# Side-chain changes in a minibinder against a HicB-like antitoxin domain protein

An alanine whose backbone was open to strand pairing lay at the heart of the binding site, flanked by hydrophobic surface and acidic side chains. It belonged to the target, a HicB-like antitoxin domain-containing protein from Leptotrichiaceae. Nothing was tested at the bench: all structures and effects on binding were model predictions.

Target sequence: MILIYPAIFFEEEVGGYSVFFPGFPCATQGENINDAFYMATEFLGIQLNDYYEEHKEFPTPLDINKIDVEEFMKKELNSTDEEIKNAKYFKTLVPIDYYRFLKLSDKKIIRKNVSIPRWLNKIGKRNNINFSKVLKEALMKELGIDDIDENYIM

Starting binder, 85 residues: MIRVIGYQDYPEERTSIVALEDTDNPQPGKVLIVIVKKLRNGRVAEFMAGIYDLKTGETEIIQISPEMLKVAKDFLRALAAARAQ

The binder's fourth strand ran along that alanine, target A27, and its neighbour T28. The preceding binder loop met the target helix bearing D35, M39 and E42, while a later loop and the binder's helix covered target P25, F20 and L77. Each variant was built on and compared with the current lead, initially the starting design. All changes were in the binder.

## 1. N41W and F47L

The N41W and F47L variant underperformed in silico. Binder loop residue N41 had only grazed target Y38, while F47, on strand 4, had shared a backbone hydrogen bond with target A27. The variant could not be placed reliably on the target, so the contacts did not reveal which change was responsible.

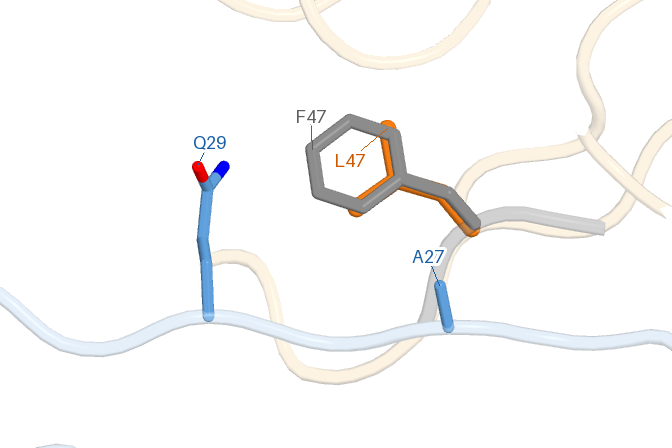
F47L beside target A27 and Q29, with the old side chain gray, the new one orange and target residues blue. Dashes in these pictures mark polar contacts in a single prediction; the text goes by what most predictions agree on, which may be fewer bonds.

## 2. E46D and R77K

Predicted affinity fell with E46D and R77K. On strand 4, binder E46 had rested against target C26 and F43 and hydrogen-bonded to target Q47; the binder's helical R77 had scarcely reached target E31. No dependable binding mode emerged. Aspartate keeps the charge but is one carbon shorter, so lost reach may have contributed.

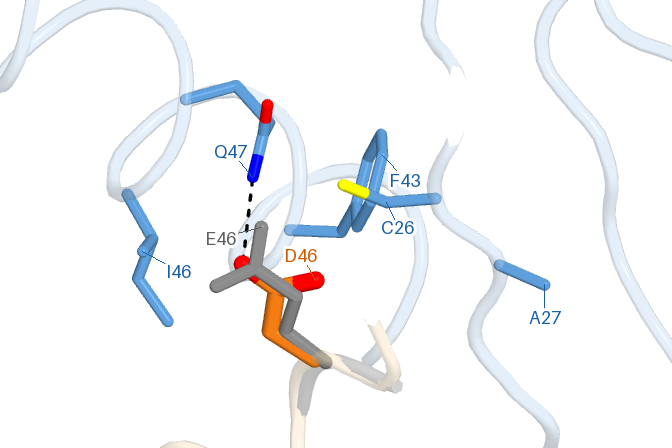
E46D with target C26, F43 and Q47.

## 3. L39R and E46H

Combining L39R with E46H gave a lower-ranked design. Binder L39 had lain against target M39 and E42, and the variant's placement was uncertain. Arginine put a charge at that packing contact, while histidine replaced the flexible link to target Q47 with a compact ring. Either could have been costly.

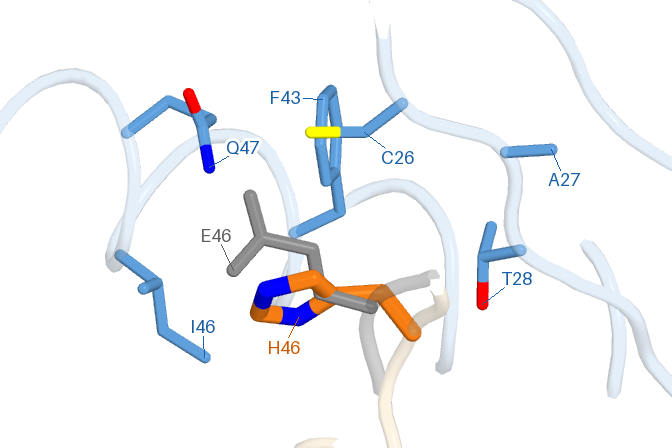
E46H among target C26, F43, I46 and Q47.

## 4. R43N and E46F

The predicted effect of R43N with E46F was negative. Binder loop residue R43 had formed a salt bridge with target D35 and leaned on target M39. Although no convincing complex was obtained, neutral asparagine cannot make that bridge, and a phenyl ring cannot replace the hydrogen bond to target Q47.

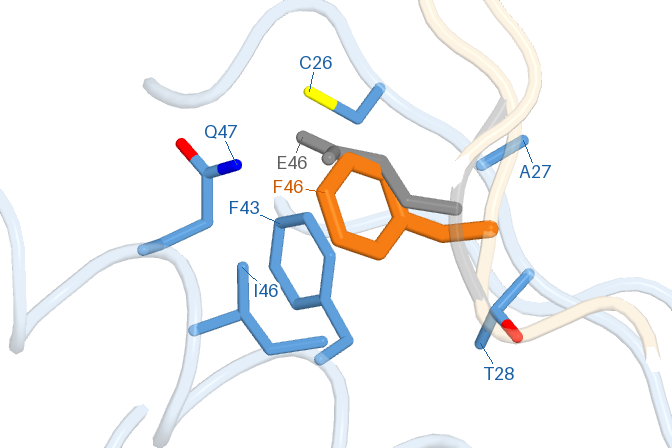
E46F near target C26, F43 and Q47.

## 5. R43K and I64R

With R43K and I64R, the design ranked lower. Binder I64, in a loop, had bonded backbone to backbone with target P25 and covered target C26 and A27. The variant found no well-defined position. Arginine plausibly suited this nonpolar patch poorly, though lysine might also have bridged less well to target D35.

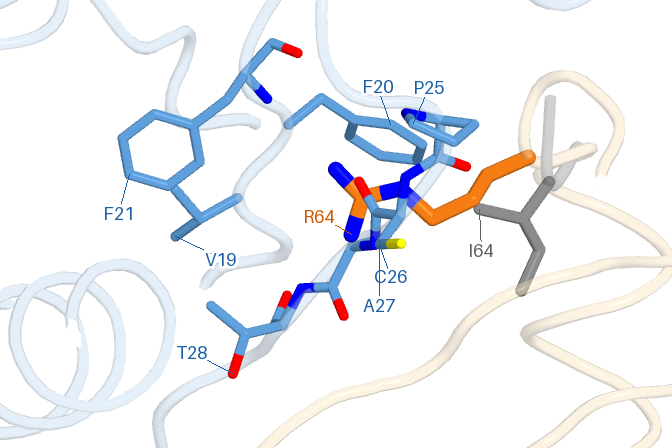
I64R, overlaid on the earlier design's pose, with target F20, P25, C26 and A27.

## 6. P66F and L69F

Predicted affinity rose with P66F and L69F, both in the binder's helix. Whereas P66 had touched only target L77, F66 also reached target F20 and made a backbone hydrogen bond with target L77. F69 kept leucine's contacts with target F20 and A27 and added S18, while binder F47 gained packing against target Q29.

Larger side chains probably covered this hydrophobic surface better, and replacing proline frees a backbone NH for bonding. Both changes were carried forward in the current lead.

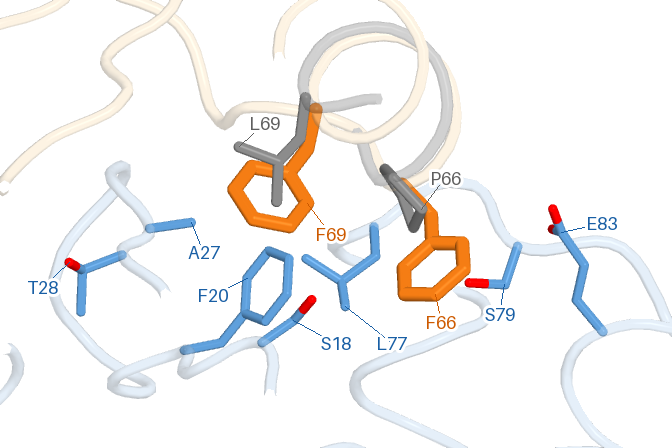
P66F and L69F against target S18, F20, A27 and L77.

## 7. F47W and Q63V

F47W with Q63V underperformed the current lead in silico. Binder W47 preserved the backbone bond to target A27, but its packing moved from target Q29 to T28. Binder loop residue Q63 had hydrogen-bonded to the backbone of target P25 and contacted target P25, E76 and L77; the shorter, nonpolar valine retained only E76. Binder I64 also lost target C26, suggesting a loosened loop.

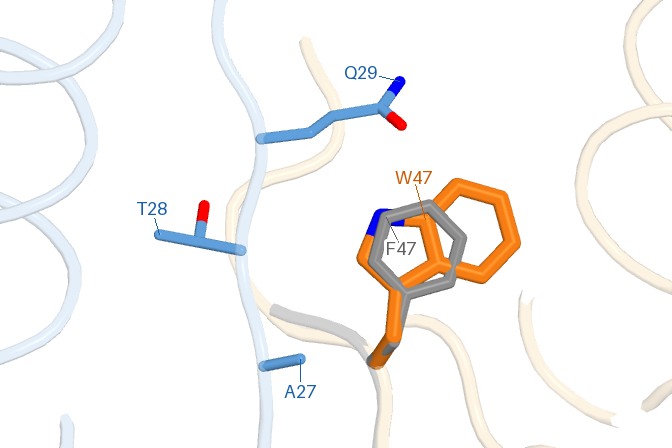
F47W alongside target A27, T28 and Q29.

## 8. R43Y and F47W

R43Y paired with F47W ranked far lower. No trustworthy arrangement of the complex was found. Tyrosine removed the charge that had paired with target D35, and tryptophan added bulk where phenylalanine had met target A27 and Q29. Since W47 had allowed strand pairing in variant 7, the missing salt bridge was a plausible, unproven cause.

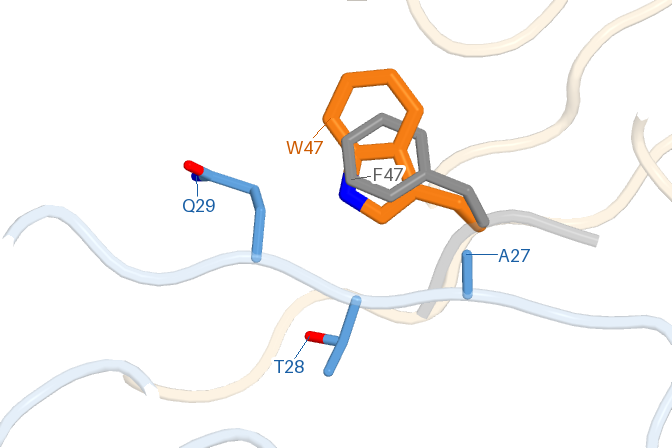
F47W with the target strand residues A27, T28 and Q29.

## 9. L39G and M48Q

L39G and M48Q left predicted affinity about the same. Glycine gave up leucine's packing against target M39 and E42, only brushing E42 and I46. On strand 4, binder Q48 contacted target C26 as methionine had. Binder R40 gained a salt bridge and a backbone hydrogen bond to target E42, plus contact with target F101, perhaps offsetting the loss. Neither change was kept.

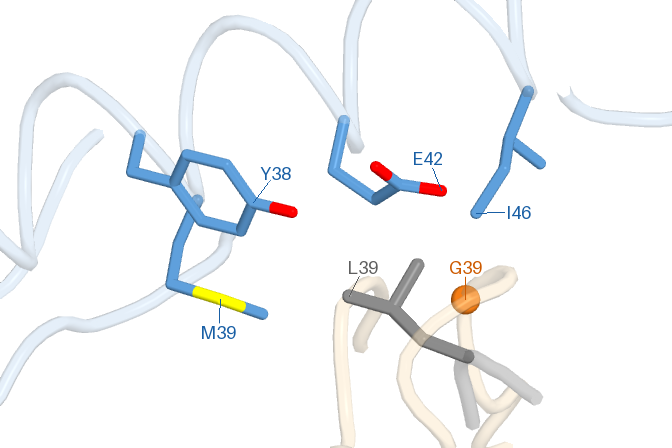
L39G facing target Y38, M39, E42 and I46.

## 10. R43M and I64H

Predicted affinity fell sharply with R43M and I64H. Methionine could not preserve the salt bridge to target D35, and histidine put a polar ring where isoleucine had met target C26. As in variant 5, changing both positions left the binding mode unresolved and their effects inseparable.

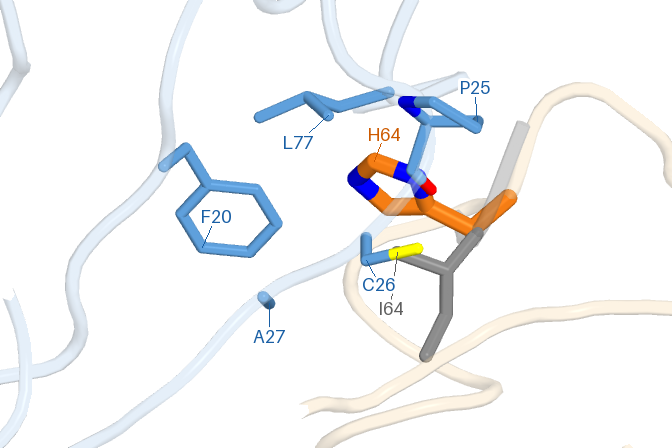
I64H, superimposed on the earlier design's pose, with target F20, P25, C26 and L77.

## 11. L39A and S65V

The predicted effect of L39A with S65V was roughly neutral. Binder A39 kept only a faint contact with target E42, whereas V65 settled against target L77 and N78, which the loop's serine had hardly reached. Binder N41 gained a hydrogen bond to target Y38, but binder F66 lost its backbone bond to target L77. These effects may have cancelled, and the current lead stood.

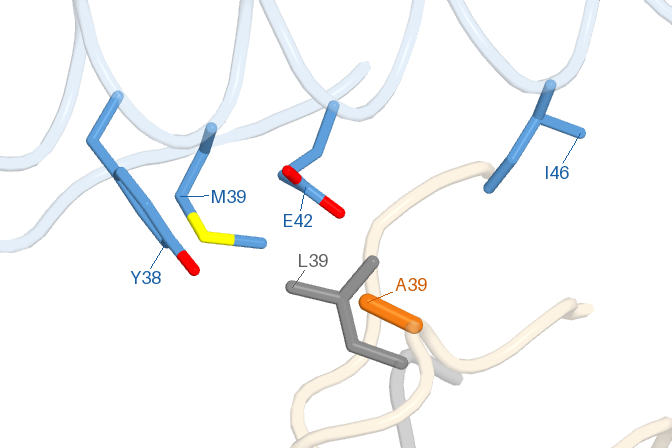
L39A opposite target Y38, M39 and E42.

## 12. R40F and F69Q

The variant carrying R40F and F69Q ranked lower. At binder loop position 40, phenylalanine lost arginine's hydrogen bond to the backbone of target S105. Binder Q69 traded packing against target S18, F20 and A27 for hydrogen bonds to S18 and the T28 backbone, and binder F66 lost its bond to target L77. The new polar contacts apparently did not repay these losses.

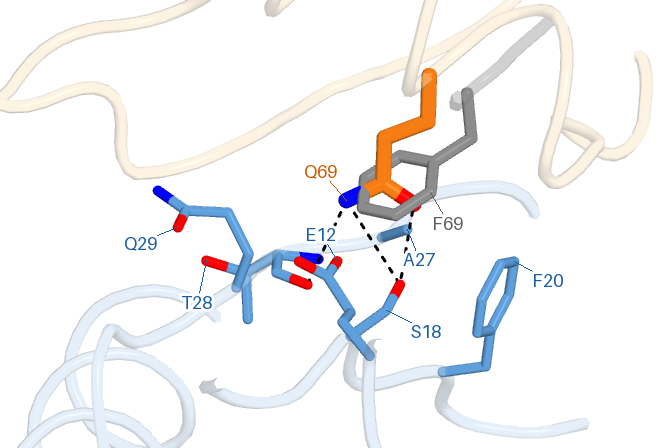
F69Q among target S18, F20, A27 and T28.

## 13. E46R and K73R

E46R with K73R outperformed the current lead in silico by a wide margin. Binder R46 retained the contacts with target C26, F43 and Q47, added packing against target I46 and formed a salt bridge with target D50. In the binder's helix, R73 kept lysine's salt bridge to target E12 and contact with Q29, adding a hydrogen bond to target S18. Binder I64 also picked up target F20.

Arginine's long stem can lie on nonpolar surface while its tip reaches acids and hydroxyls, which plausibly helped at both sites. The pair entered the current lead.

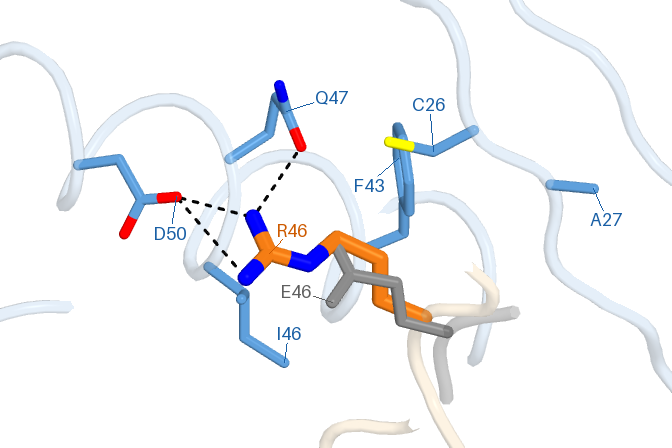
E46R with target C26, F43, I46, Q47 and D50.

## 14. F47L and F66M

F47L and F66M together ranked higher. Binder L47 held the backbone bond to target A27 but shed the ring's packing against target A27 and Q29. Binder M66 kept phenylalanine's contacts with target F10, F20 and L77, including the backbone bond, while losing target M73.

Target Q29 gained a hydrogen bond from the backbone of binder V44 and packed against binder F69 instead of R73. Binder R46 added packing against target Q47, and binder I64 lost target F20. Slimmer side chains may have let the interface settle differently. This variant became the current lead.

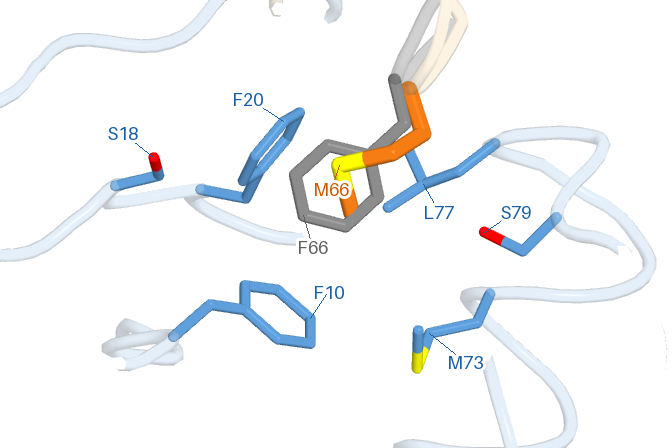
F66M against target F10, F20, M73 and L77.

## 15. A45E and I61T

A45E with I61T had a strongly negative predicted effect. On strand 4, binder E45 kept the backbone bond to target T28 and contacted target I46, but pressed its charge close to target E42. Binder T61, on strand 5, made fuller contact with target P25 than isoleucine had. Binder L39, R40 and V44 lost contacts with target Y38, S105 and Q29, respectively, consistent with repulsion disturbing that loop.

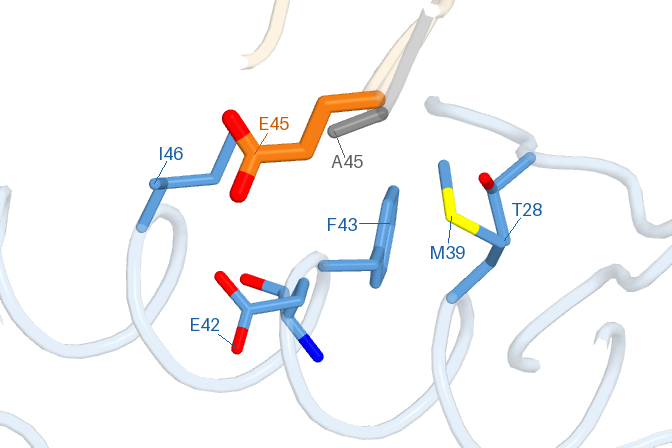
A45E near target T28, E42 and I46.

## 16. Q63Y and R77V

The Q63Y and R77V variant underperformed severely in silico. Binder Y63 kept target P25 and E76, adding contact with target F24 and a hydrogen bond to the G23 backbone. Binder R77, however, had by now formed a salt bridge with target E12 and a hydrogen bond to Q29, and valine made no lasting contact. That loss may have outweighed the gains, along with contacts lost by binder L39, V44 and R46.

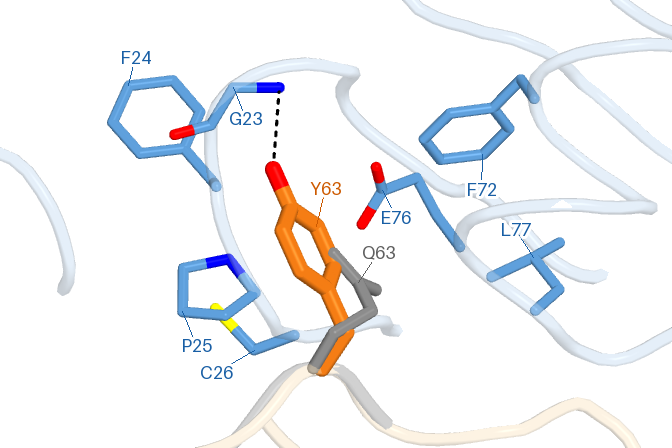
Q63Y beside target G23, F24, P25 and E76.

## 17. M66R and R77K

With M66R and R77K, predicted affinity fell. Binder R66 preserved methionine's contacts and added a salt bridge to target E12, but binder K77 held neither target E12 nor Q29. The bridge between binder K70 and target E83 also disappeared. Lysine's shorter reach, or the cost of placing charge among target F10, F20 and L77, could have explained the decline.

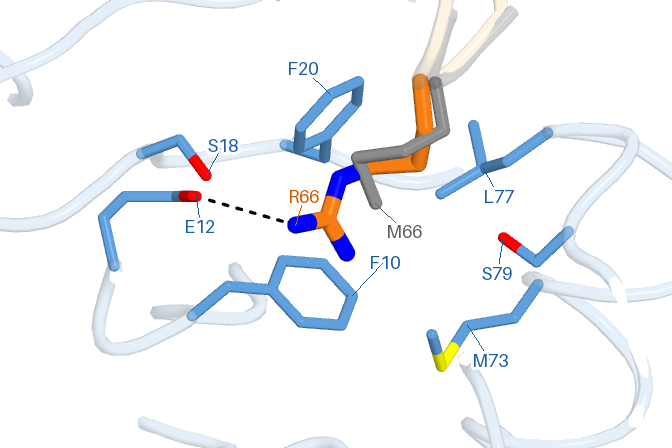
M66R with target F10, E12, F20 and L77.

## 18. L47A and Q63I

L47A combined with Q63I ranked far lower. Binder A47 still bonded to the backbone of target A27, and I63 still met target P25 and E76, so the local contacts did not explain the drop. Elsewhere, binder R40 and V44 lost hydrogen bonds to target S105 and Q29, and binder R46 lost packing against target Q47, hinting at a wider shift.

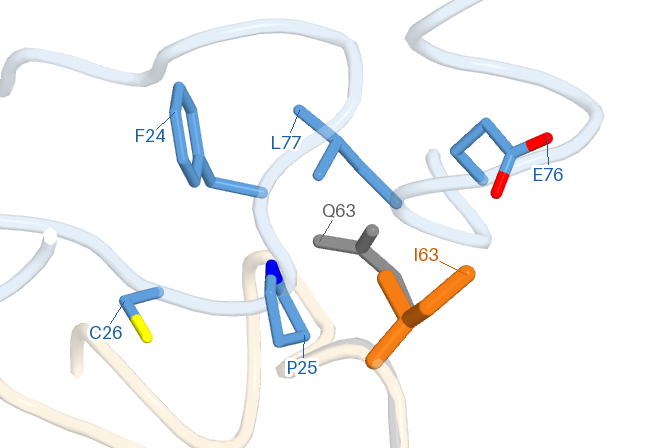
Q63I next to target P25, E76 and L77.

## The best design and what the target favors

Variant 14 was the best overall and ranked far higher than the starting design, from which it differed by E46R, F47L, P66M, L69F and K73R.

Final sequence: MIRVIGYQDYPEERTSIVALEDTDNPQPGKVLIVIVKKLRNGRVARLMAGIYDLKTGETEIIQISMEMFKVARDFLRALAAARAQ

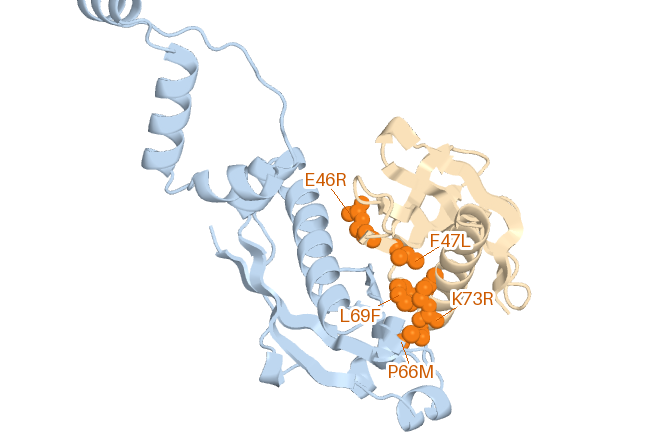
The whole final complex, with the target pale blue, the binder pale orange and side chains that differ from the start as orange spheres.

The confidently modelled interface rested on hydrogen bonds from the backbone of binder positions 44, 45, 47 and 64 to target Q29, T28, A27 and P25. Because changes came in pairs, the side-chain preferences around this frame remained inferences.

The predictions favored arginine at binder positions 43, 46, 73 and 77: the first paired with target D35, the second with D50 and the last two with E12. They also favored hydrophobic cover around target C26, F20 and L77, supplied by isoleucine at binder position 64, methionine or phenylalanine at 66, and phenylalanine at 69. Leucine or phenylalanine served at binder position 47 and glutamine at 63, while 39, 48 and 65 tolerated the replacements tried.

The predictions argued against an acid at binder position 45, beside target E42, and against aspartate or rings at 46. Tryptophan or alanine at 47, polar or charged side chains at 64, 66 or 69, and even lysine in place of arginine at 43 or 77 likewise appeared only in lower-ranked binders.